# Designing an antibody Fv against a HIT domain-containing protein

The target is a HIT domain-containing protein from Bdellovibrionota.

Target sequence: MSDQECLFCKMVNGDVPVEIIYNDVNVIGFKDINPEAKIHHVFIHRTHSKDVIEMAKDSGRQLEHLFHAMTEYMVDNDMHADGARIVTNIGTNGGQSVFHTHFHLLGGERLGHFGH

Starting Fv, numbered sequentially along each chain: VH: QVQLVQSGAEVKKPGSSVKVSCKASGGSLKNTSVSWVRQAPGQGLEWMGWIVFFAGKANYAQKFQGRVIITADESSNTAYMELNSLKSEDTAVYYCAKEQPIDDDDSGVSIFSALGIWGQGTMVTVSS VL: DIVLTQTPLSLPVSLGDQASISCRSSQSLLLSNGYTNLHWYLQKPGQSPKLLIYKVSNRASGVPDRFSGSGSGTDFTLKISRVEAEDLGVYFCSQADENFILTFGAGTKLELK

A model of the two together, with the target as the first chain:
């Protein structure tokens, strides 16, 4: 993969005028520009890694931060009653188009079958 | 609805500085960005820069680089623009403006830098 | 920076006329993501600018359907099908590039004959 300026790193650094829906010292969340559900948010760690495989080598601390953030968001927004889906894609065939590890949080409606 | 209220008009001498405030009500700025735009009397609009609140990071138009300082105070829900080394050419109305929110009604549409919410403007007069 | 050239600078009209305002950019505004961040604002005397059209052709909330935007690449147009008194003022186009640097056109004053 050629080295490209990471859009999500730019968002973390304040180089993109983005509206965010979640913010803590480790994690930011924002609405997906092309939502697949009524609620479709993207959660990223402020520290760059290209995918969850690379992130997991960090002894799980970054994953802990992300799941804490997403679950806190879900509880604060009453998403547990209707259900939600957390997805992360790996590689182009997995549907990854931005190579900064990110998790999709989907909900607010009945979700379709995954894998399509 | 977010409303932006700016500090009052100012009269300044050349060589001095001005700091204009922009306070939001009806919503928080902490998760968004604020732009500053000025308009000299009888002239068009000129973008000066923006600040992303959560990052505390300002980005400036090249013309103003080195003369303008844009800051954010999350606790007071206020953005500031400071313009230094004032000249008579800096006489203008200074606006703060916020990008139109990404809203459920317009879901999936990015409107970056579409300034949908504007302050009332602050007249700054620089008299020699 | 990208330069936006508006024509005409002054557009005298009678109420009920159709009006057309051009905005031409110094380079293509088509971004790598397929979007074009070309926006239109109206500023009435003594007021702050108001967003009318975003991303070429999308009307902002509360904007009547007599306003329409069109164009691509370097050439963009704002049309008003039937001018009303509340439409008088100065119209600005704006753009944001891939680094979110904003520039504005010089404005077009829509005024009564």
């Amino acid at each position: 993969m050629s080295d490209q300026e990471c859009l999500f790193c730019k968002m973390v650094n304040g180089d993109v005028p983005v509206e965010i829906i979640y913010n803590d010292v480790n994690v930011i969340g924002f609405k997906d520009i092309n939502p697949e559900a009524k609620i479709h948010h993207v959660f990223i760690h402020r520290t760059h890694s290209k995918d969850v495989i690379e992130m997991a080598k960090d002894s799980g601390r970054q994953l802990e931060h992300l799941f804490h953030a997403m679950t806190e968001y879900m509880v604060d927004n009453d998403m547990h009653a209707d259900g939600a889906r957390i997805v992360t894609n790996i590689g182009t065939n997995g549907g990854q188009s931005v190579f900064h590890t990110h998790f999709h949080l989907l909900g607010g409606e009945r979700l379709g079958h995954f894998g399509h | 609805q977010v409303q932006l209220v700016q500090s009052g008009a100012e009269v300044k001498k050349p060589g001095s500085s001005v700091k204009v405030s922009c306070k939001a009500s009806g919503g928080s700025l902490k998760n968004t960005s604020v732009s500053w735009v000025r308009q000299a009397p009888g002239q068009g609009l000129e973008w000066m820069g923006w600040i992303v609140f959560f990052a505390g990071k300002a980005n400036y138009a090249q013309k103003f680089q080195g003369r303008v300082i844009i800051t954010a105070d999350e606790s007071s829900n206020t953005a500031y623009m400071e313009l230094n080394s004032l000249k008579s050419e800096d006489t203008a109305v200074y606006y703060c403006a916020k990008e139109q929110p990404i809203d459920d009604d317009d879901s999936g549409v990015s409107i970056f830098s579409a300034l949908g919410i504007w302050g009332q403007g602050t007249m700054v007069t620089v008299s020699s | 920076d990208i330069v936006l050239t508006q024509t005409p600078l002054s557009l005298p009209v009678s109420l009920g006329d159709q009006a057309s305002i051009s905005c031409r950019s110094s380079q293509s505004l088509l971004l790598s993501n397929g979007y074009t961040n070309l926006h239109w604002y109206l500023q009435k005397p003594g007021q702050s600018p108001k967003l009318l059209i975003y991303k070429v052709s999308n009307r902002a909330s509360g904007v009547p359907d007599r306003f329409s935007g069109s164009g691509s690449g370097t050439d963009f147009t704002l049309k008003i099908s039937r001018v009303e008194a509340e439409d008088l003022g100065v119209y600005f186009c704006s753009q944001a590039d891939e680094n979110f640097i904003l520039t504005f056109g010089a404005g077009t004053k829509l005024e009564l004959k």

All structures and shifts in binding described here are computed, and none has been checked by measurement.

## The CDR loops of VL and VH

Problem: With the starting design as the template, which way does predicted affinity move with VL F100E?

Solution: Downward. VL Phe100, in CDR-L3, rests against target Val16 and Pro17. The glutamate design cannot be placed reliably on the target, so its contacts are unknown. A charged side chain is probably a poor partner for this nonpolar patch. The template stays.

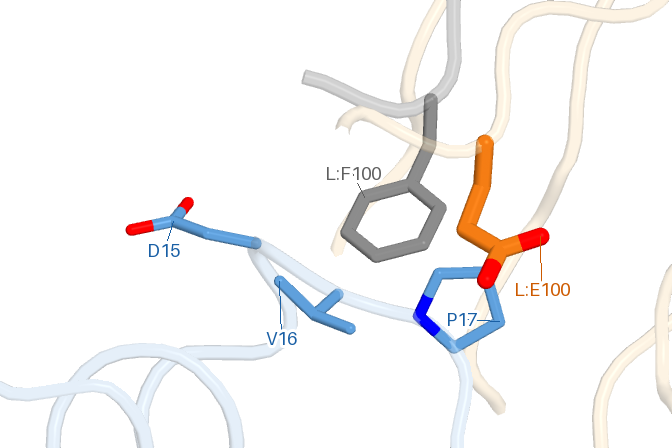
VL F100E beside target Asp15, Val16 and Pro17, with the old side chain gray, the new one orange and target residues blue. Dashes in these pictures mark polar contacts in a single prediction; the text goes by what most predictions agree on, which may be fewer bonds.

Problem: Is complex formation predicted to be favoured or disfavoured by VH I102K with G108Y?

Solution: Disfavoured. In the template, these CDR-H3 residues only graze target Lys31 and Pro35, respectively, and the new design has no dependable pose. Lysine might repel target Lys31, or tyrosine might restrict a loop that needs glycine's flexibility, but the two effects cannot be separated.

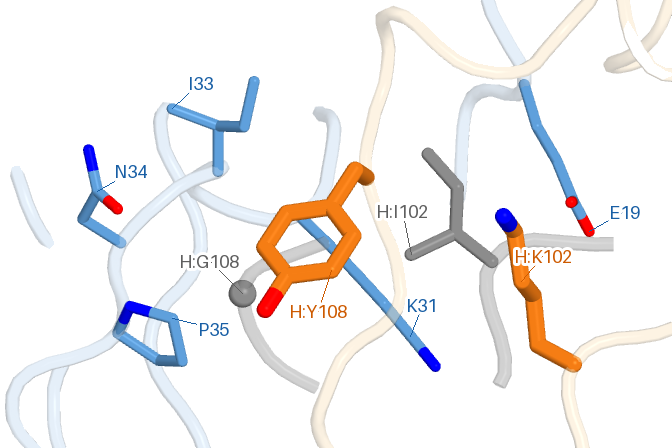
VH G108Y and I102K laid onto the earlier design's pose, near target Glu19, Lys31 and Pro35.

Problem: Does modelled binding survive VH N31S, I102N, S107G and S113H intact?

Solution: No, it weakens. VH Asn31, in CDR-H1, lies against target Ile20 and shares a backbone hydrogen bond with it. In CDR-H3, VH Ile102 and Ser107 brush target Lys31 and Pro35, while VH Ser113 has no lasting contact. With the new pose uncertain, no single change can be blamed.

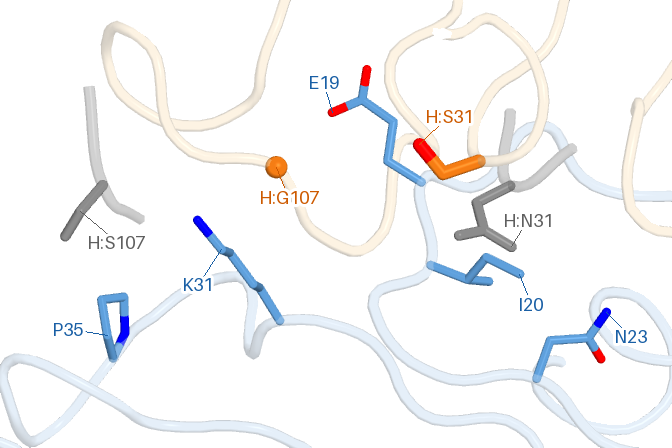
VH N31S and S107G near target Ile20, Lys31 and Pro35.

Problem: What happens to predicted binding in the design with VH D104E and VL F100L?

Solution: It likely goes down. The template has a salt bridge from VH Asp104 to target Lys31, and VL Phe100 covers target Val16 and Pro17. The changes preserve charge and nonpolar character, yet no trustworthy pose emerges. Side-chain length or ring shape may matter too.

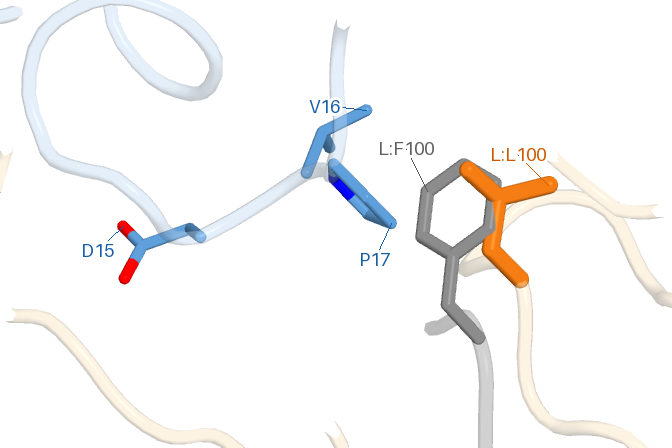
VL F100L beside target Asp15, Val16 and Pro17.

Problem: True or false: VH K57W with P101I would boost predicted affinity.

Solution: False; it goes down. VH Lys57, in CDR-H2, lies along target Asn13 and Gly14 and forms a salt bridge with target Asp15. VH Pro101 only skims target Glu19. The new pose is unresolved, but tryptophan cannot supply that charge pair, and losing proline may loosen CDR-H3.

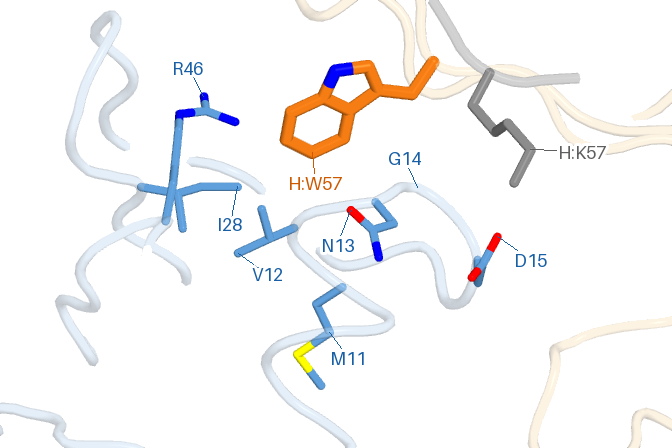
VH K57W near target Asn13, Gly14 and Asp15.

Problem: Which way does computed affinity move with VH N31L and T32E?

Solution: Downward. Before the changes, VH Asn31 holds target Ile20, and VH Thr32 lightly touches target Val18 and Glu19. Afterwards, the binder has no reliable placement. Repulsion between the new glutamate and target Glu19 is plausible, though the leucine could also contribute.

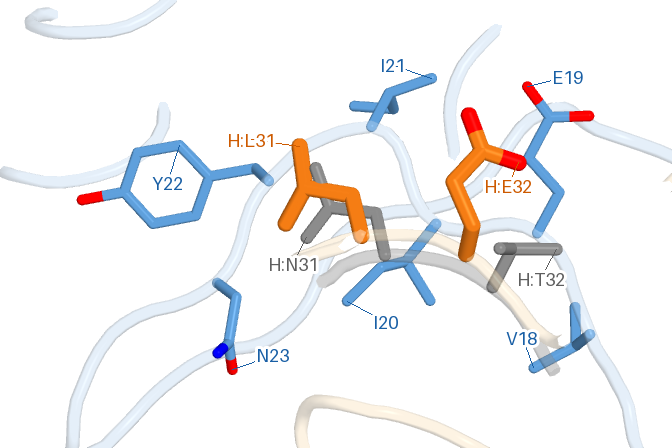
VH N31L and T32E near target Val18, Glu19 and Ile20.

Problem: Do VH I102V, F112Y and S113T, together with VL F100Y, favour or disfavour the modelled complex?

Solution: Neither; formation is about the same. VL Tyr100 covers target Val16 and Pro17 as phenylalanine does, suggesting that an aromatic ring suits this spot. VH position 112 gives up its packing against target Pro17 and Val18, and VH Val102 and Thr113 make no steady contact. The starting design remains the template.

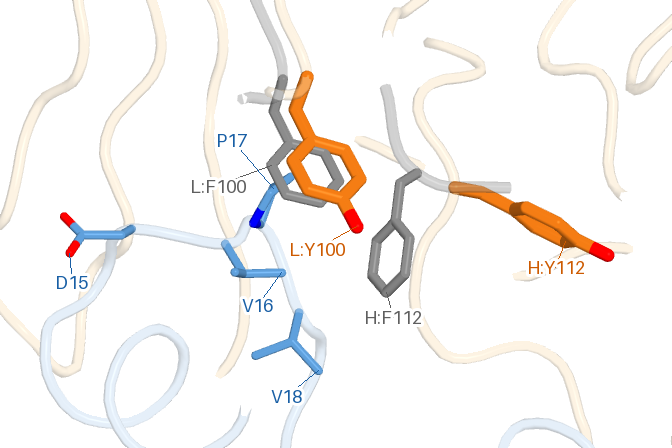
VL F100Y and VH F112Y near target Val16, Pro17 and Val18.

## The heavy-chain loops around target Pro17

Problem: Does predicted binding survive VH E99Q intact?

Solution: Yes, and it improves. VH Glu99, at the base of CDR-H3, sits against target Pro17, whereas glutamine only grazes target Pro17 and Glu19. Closer packing therefore does not explain the gain. More likely, it helps to remove a negative charge near target Glu19. This design becomes the template.

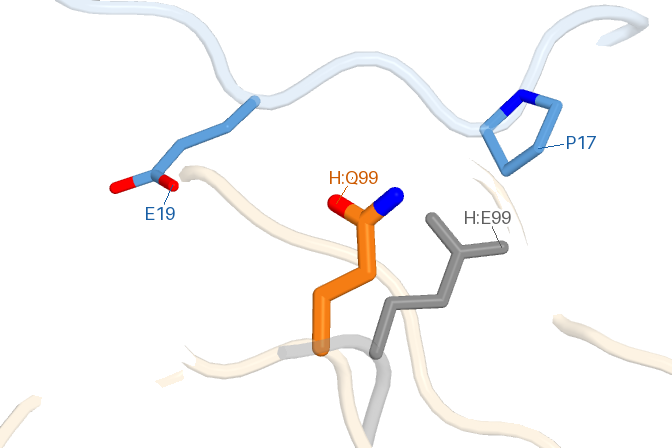
VH E99Q beside target Pro17 and Glu19.

Problem: What happens to modelled binding in the VH F112S design?

Solution: It likely stays put. The phenylalanine ring leans on target Pro17, which the small serine scarcely reaches. Nearby, VH Ser110 gains a hydrogen bond to the backbone of target Lys31, and VH Ile111 settles against target Val16. These gains may offset the missing ring. The change is not carried forward.

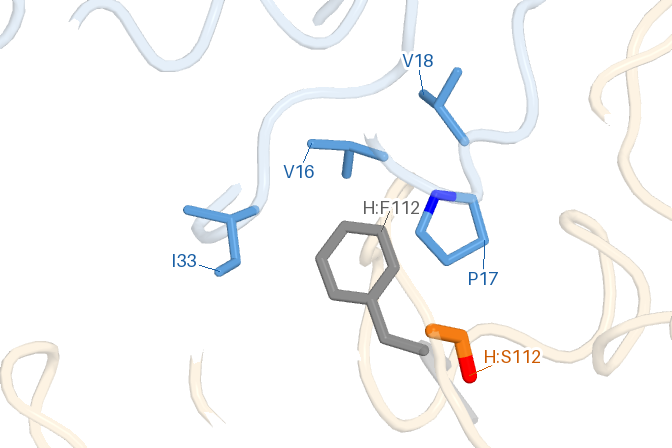
VH F112S near target Val16, Pro17 and Val18.

Problem: True or false: VH F54Y, A55S and F112Y, with VL Y35D, would boost predicted affinity.

Solution: False; it drops sharply, and no credible pose remains. In the template, VH Phe54 nestles against target Ile20 and Ile28, VH Ala55 brushes target Val12 to Gly14, and VH Phe112 meets target Pro17. VL Tyr35, in CDR-L1, rests on target Ile33 and hydrogen-bonds to its backbone. Every change adds polarity beside nonpolar target residues, which may be costly, although none is tested alone.

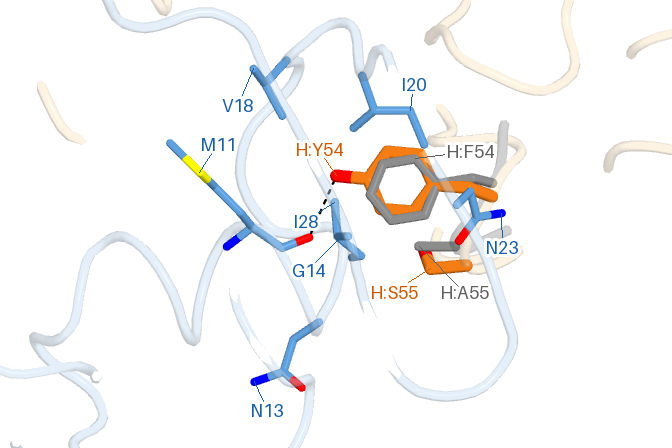
VH F54Y and A55S near target Asn13, Gly14, Ile20 and Ile28.

Problem: Which way does predicted affinity move with VH T32S and S33T?

Solution: Upward, by a large margin. VH Thr32 only skims target Val18, but serine here hydrogen-bonds to target Glu19. VH Thr33 keeps the old serine's packing against target Pro17 and adds hydrogen bonds to the backbone of target Val18 and, through its own backbone, to target Glu19. VH Lys98 also gains a salt bridge to target Glu19, and VH Ile102 reaches target Ile21. Together, the changes appear to seat CDR-H1 where it can satisfy this stretch's polar groups. This design is the new template.

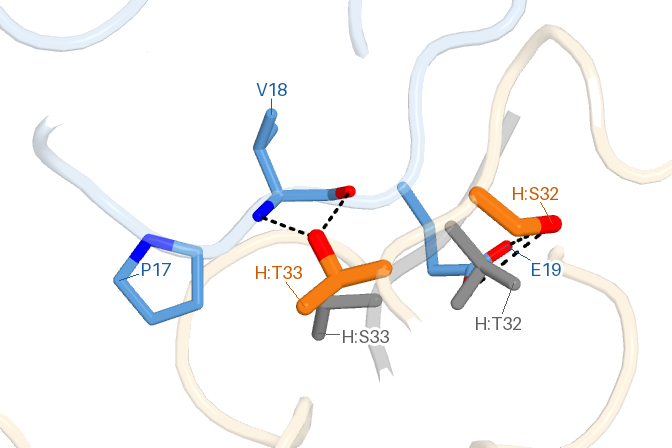
VH S33T and T32S beside target Pro17, Val18 and Glu19.

## CDR-H3 and its neighbouring loops

Problem: On this template, is complex formation predicted to be favoured or disfavoured by VH F112S?

Solution: Disfavoured. The packing of VH Phe112 against target Pro17 disappears, and serine finds no steady partner. VH Thr33 also loses its backbone-to-backbone hydrogen bond with target Val18. The same change is neutral on the previous template, so its cost seems to depend on the surrounding residues. The template stays.

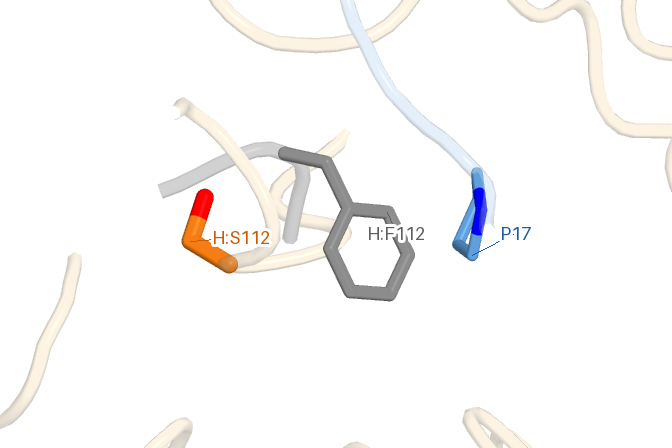
VH F112S beside target Pro17.

Problem: Does computed binding survive VH K57R and I102A intact?

Solution: No, it weakens. Like lysine, VH Arg57 lies along target Asn13 and Gly14 and pairs with target Asp15. VH Ile102 spans target Glu19, Ile20, Ile21 and Lys31, whereas alanine just brushes Glu19 and Lys31. Lost packing is the likelier cause, though neither change is isolated.

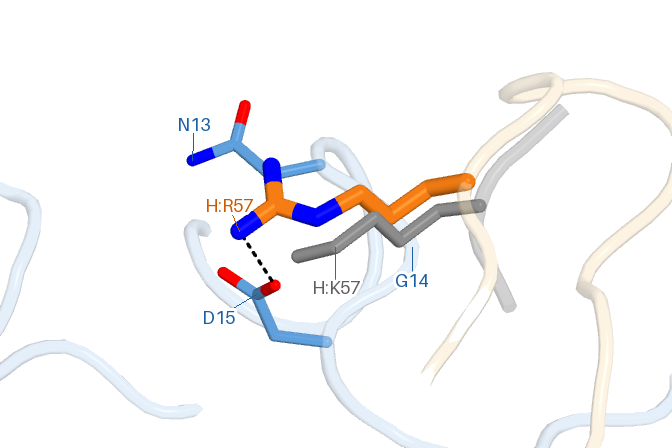
VH K57R beside target Asn13, Gly14 and Asp15.

Problem: What happens to predicted binding in the VH P101S design?

Solution: It likely goes down. VH Pro101 has no steady contact in this template. Serine grazes target Glu19, and VH Ile111 gains contact with target Met11, but VH Ser32 and Thr33 lose their hydrogen bonds to target Glu19. The backbone-to-backbone bond between VH Thr33 and target Val18 goes too. Proline may help indirectly, by holding CDR-H3 in a shape that supports CDR-H1.

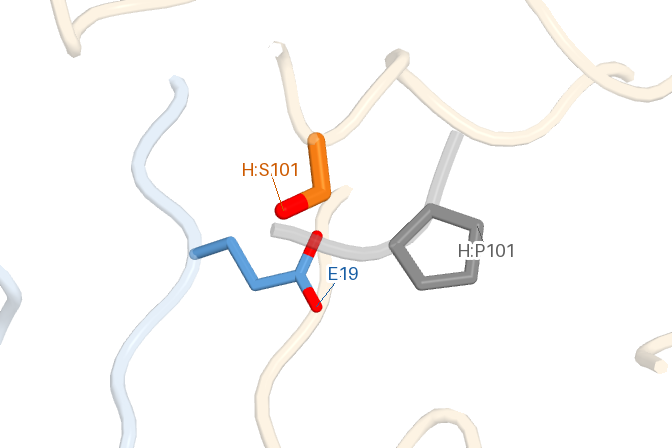
VH P101S near target Glu19, with the old binder laid onto the new pose.

Problem: True or false: VH Q99L, I102P and F112S, with VL Y35F, would boost predicted affinity.

Solution: True, it goes up. Where VH Gln99 meets only target Glu19, leucine spreads across Pro17, Val18 and Glu19. VH Pro102 retains contact with target Glu19 and Lys31 but releases Ile20 and Ile21. VH Ser112 trades ring packing for a backbone hydrogen bond with target Pro17. VL Phe35 gives up tyrosine's hydrogen bonds to target Ile33 and Asn34 but rests against both.

Elsewhere, the backbone of VH Gly108 bonds to target Lys31, VH Val109 meets target Pro35, and VH Lys98 packs against target Glu19. CDR-H3 seems to settle differently, which may explain why serine is now tolerated at VH position 112. All four changes share the credit and enter the template.

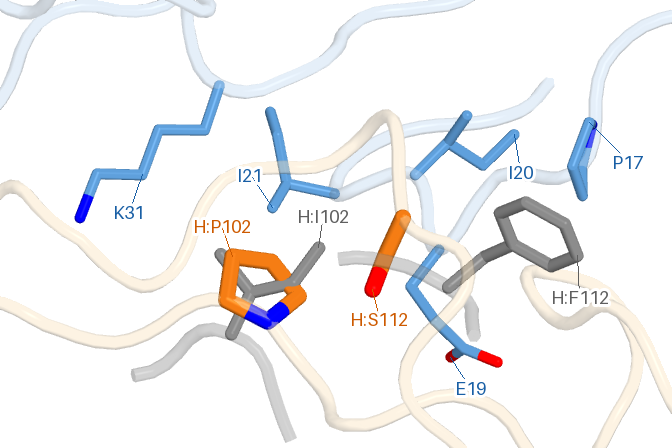
VH I102P and F112S near target Pro17, Glu19 and Lys31.

Problem: Which way does modelled affinity move with VH K30R and N59G?

Solution: Downward. VH Lys30, in CDR-H1, bonds to target Asn23 through its own backbone, while arginine packs against that residue and bonds to the target's backbone. Glycine removes the hydrogen bond from VH Asn59 to the backbone of target Gly14. VH Phe54 also loses target Met11 and Ile28, and VH Lys57 loses target Asn13. CDR-H2 appears to slip, though either change could be responsible. The template stays.

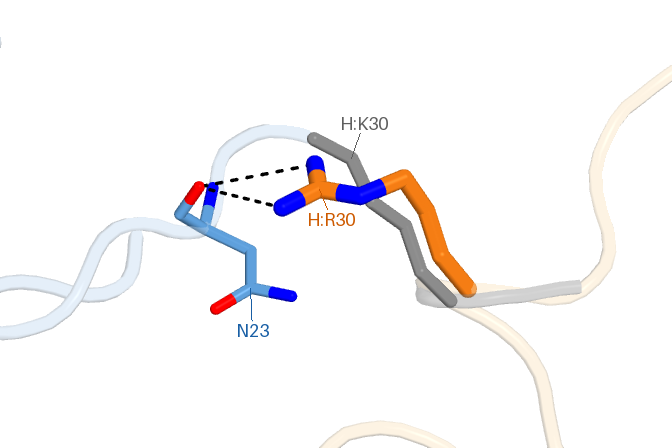
VH K30R beside target Asn23.

## The whole interface

The best design carries VH T32S, S33T, E99L, I102P and F112S, plus VL Y35F. It has a confidently modelled interface and is predicted to bind far better than the start.

Final sequence: VH: QVQLVQSGAEVKKPGSSVKVSCKASGGSLKNSTVSWVRQAPGQGLEWMGWIVFFAGKANYAQKFQGRVIITADESSNTAYMELNSLKSEDTAVYYCAKLQPPDDDDSGVSISSALGIWGQGTMVTVSS VL: DIVLTQTPLSLPVSLGDQASISCRSSQSLLLSNGFTNLHWYLQKPGQSPKLLIYKVSNRASGVPDRFSGSGSGTDFTLKISRVEAEDLGVYFCSQADENFILTFGAGTKLELK

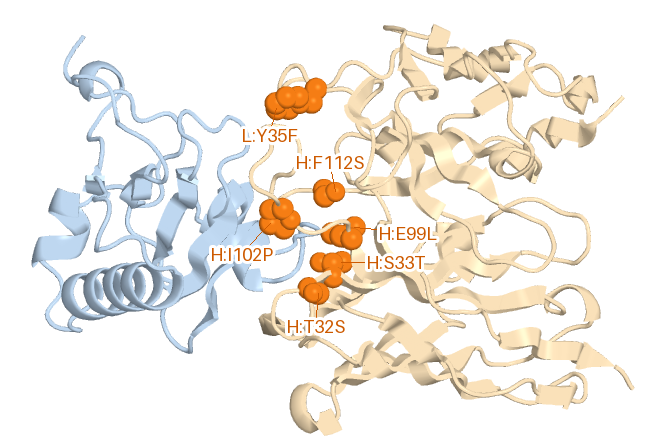
The final complex, with the target pale blue, the binder pale orange and side chains that differ from the start as orange spheres.

The predictions favour a binder that follows the target from Val16 to Ile20. Target Val16 and Pro17 suit nonpolar cover, here an aromatic ring at VL position 100 alongside VH Trp50, Leu99 and Ile111. Target Val18 and Glu19 suit hydrogen bonds from the small hydroxyl-bearing pair VH Ser32 and Thr33, with a positive charge from VH Lys98. VH Asn31 pairs with the backbone of target Ile20.

On one flank, VH Phe54 fills the largely nonpolar patch around target Met11, Ile20 and Ile28, VH Lys57 balances target Asp15, and VH Asn59 bonds to target Gly14. On the other, the CDR-H3 backbone bonds to target Lys31, while VH Val109 and VL Phe35 cover target Ile33. Proline is favoured at VH position 101, apparently for loop shape, and the preference at VH position 112 depends on its neighbours.

The predictions discourage acidic residues near target Glu19 or against Val16 and Pro17. More tentatively, since these changes come in groups, they also discourage added polarity at the nonpolar patches and the loss of CDR-H2's salt bridge or hydrogen bond.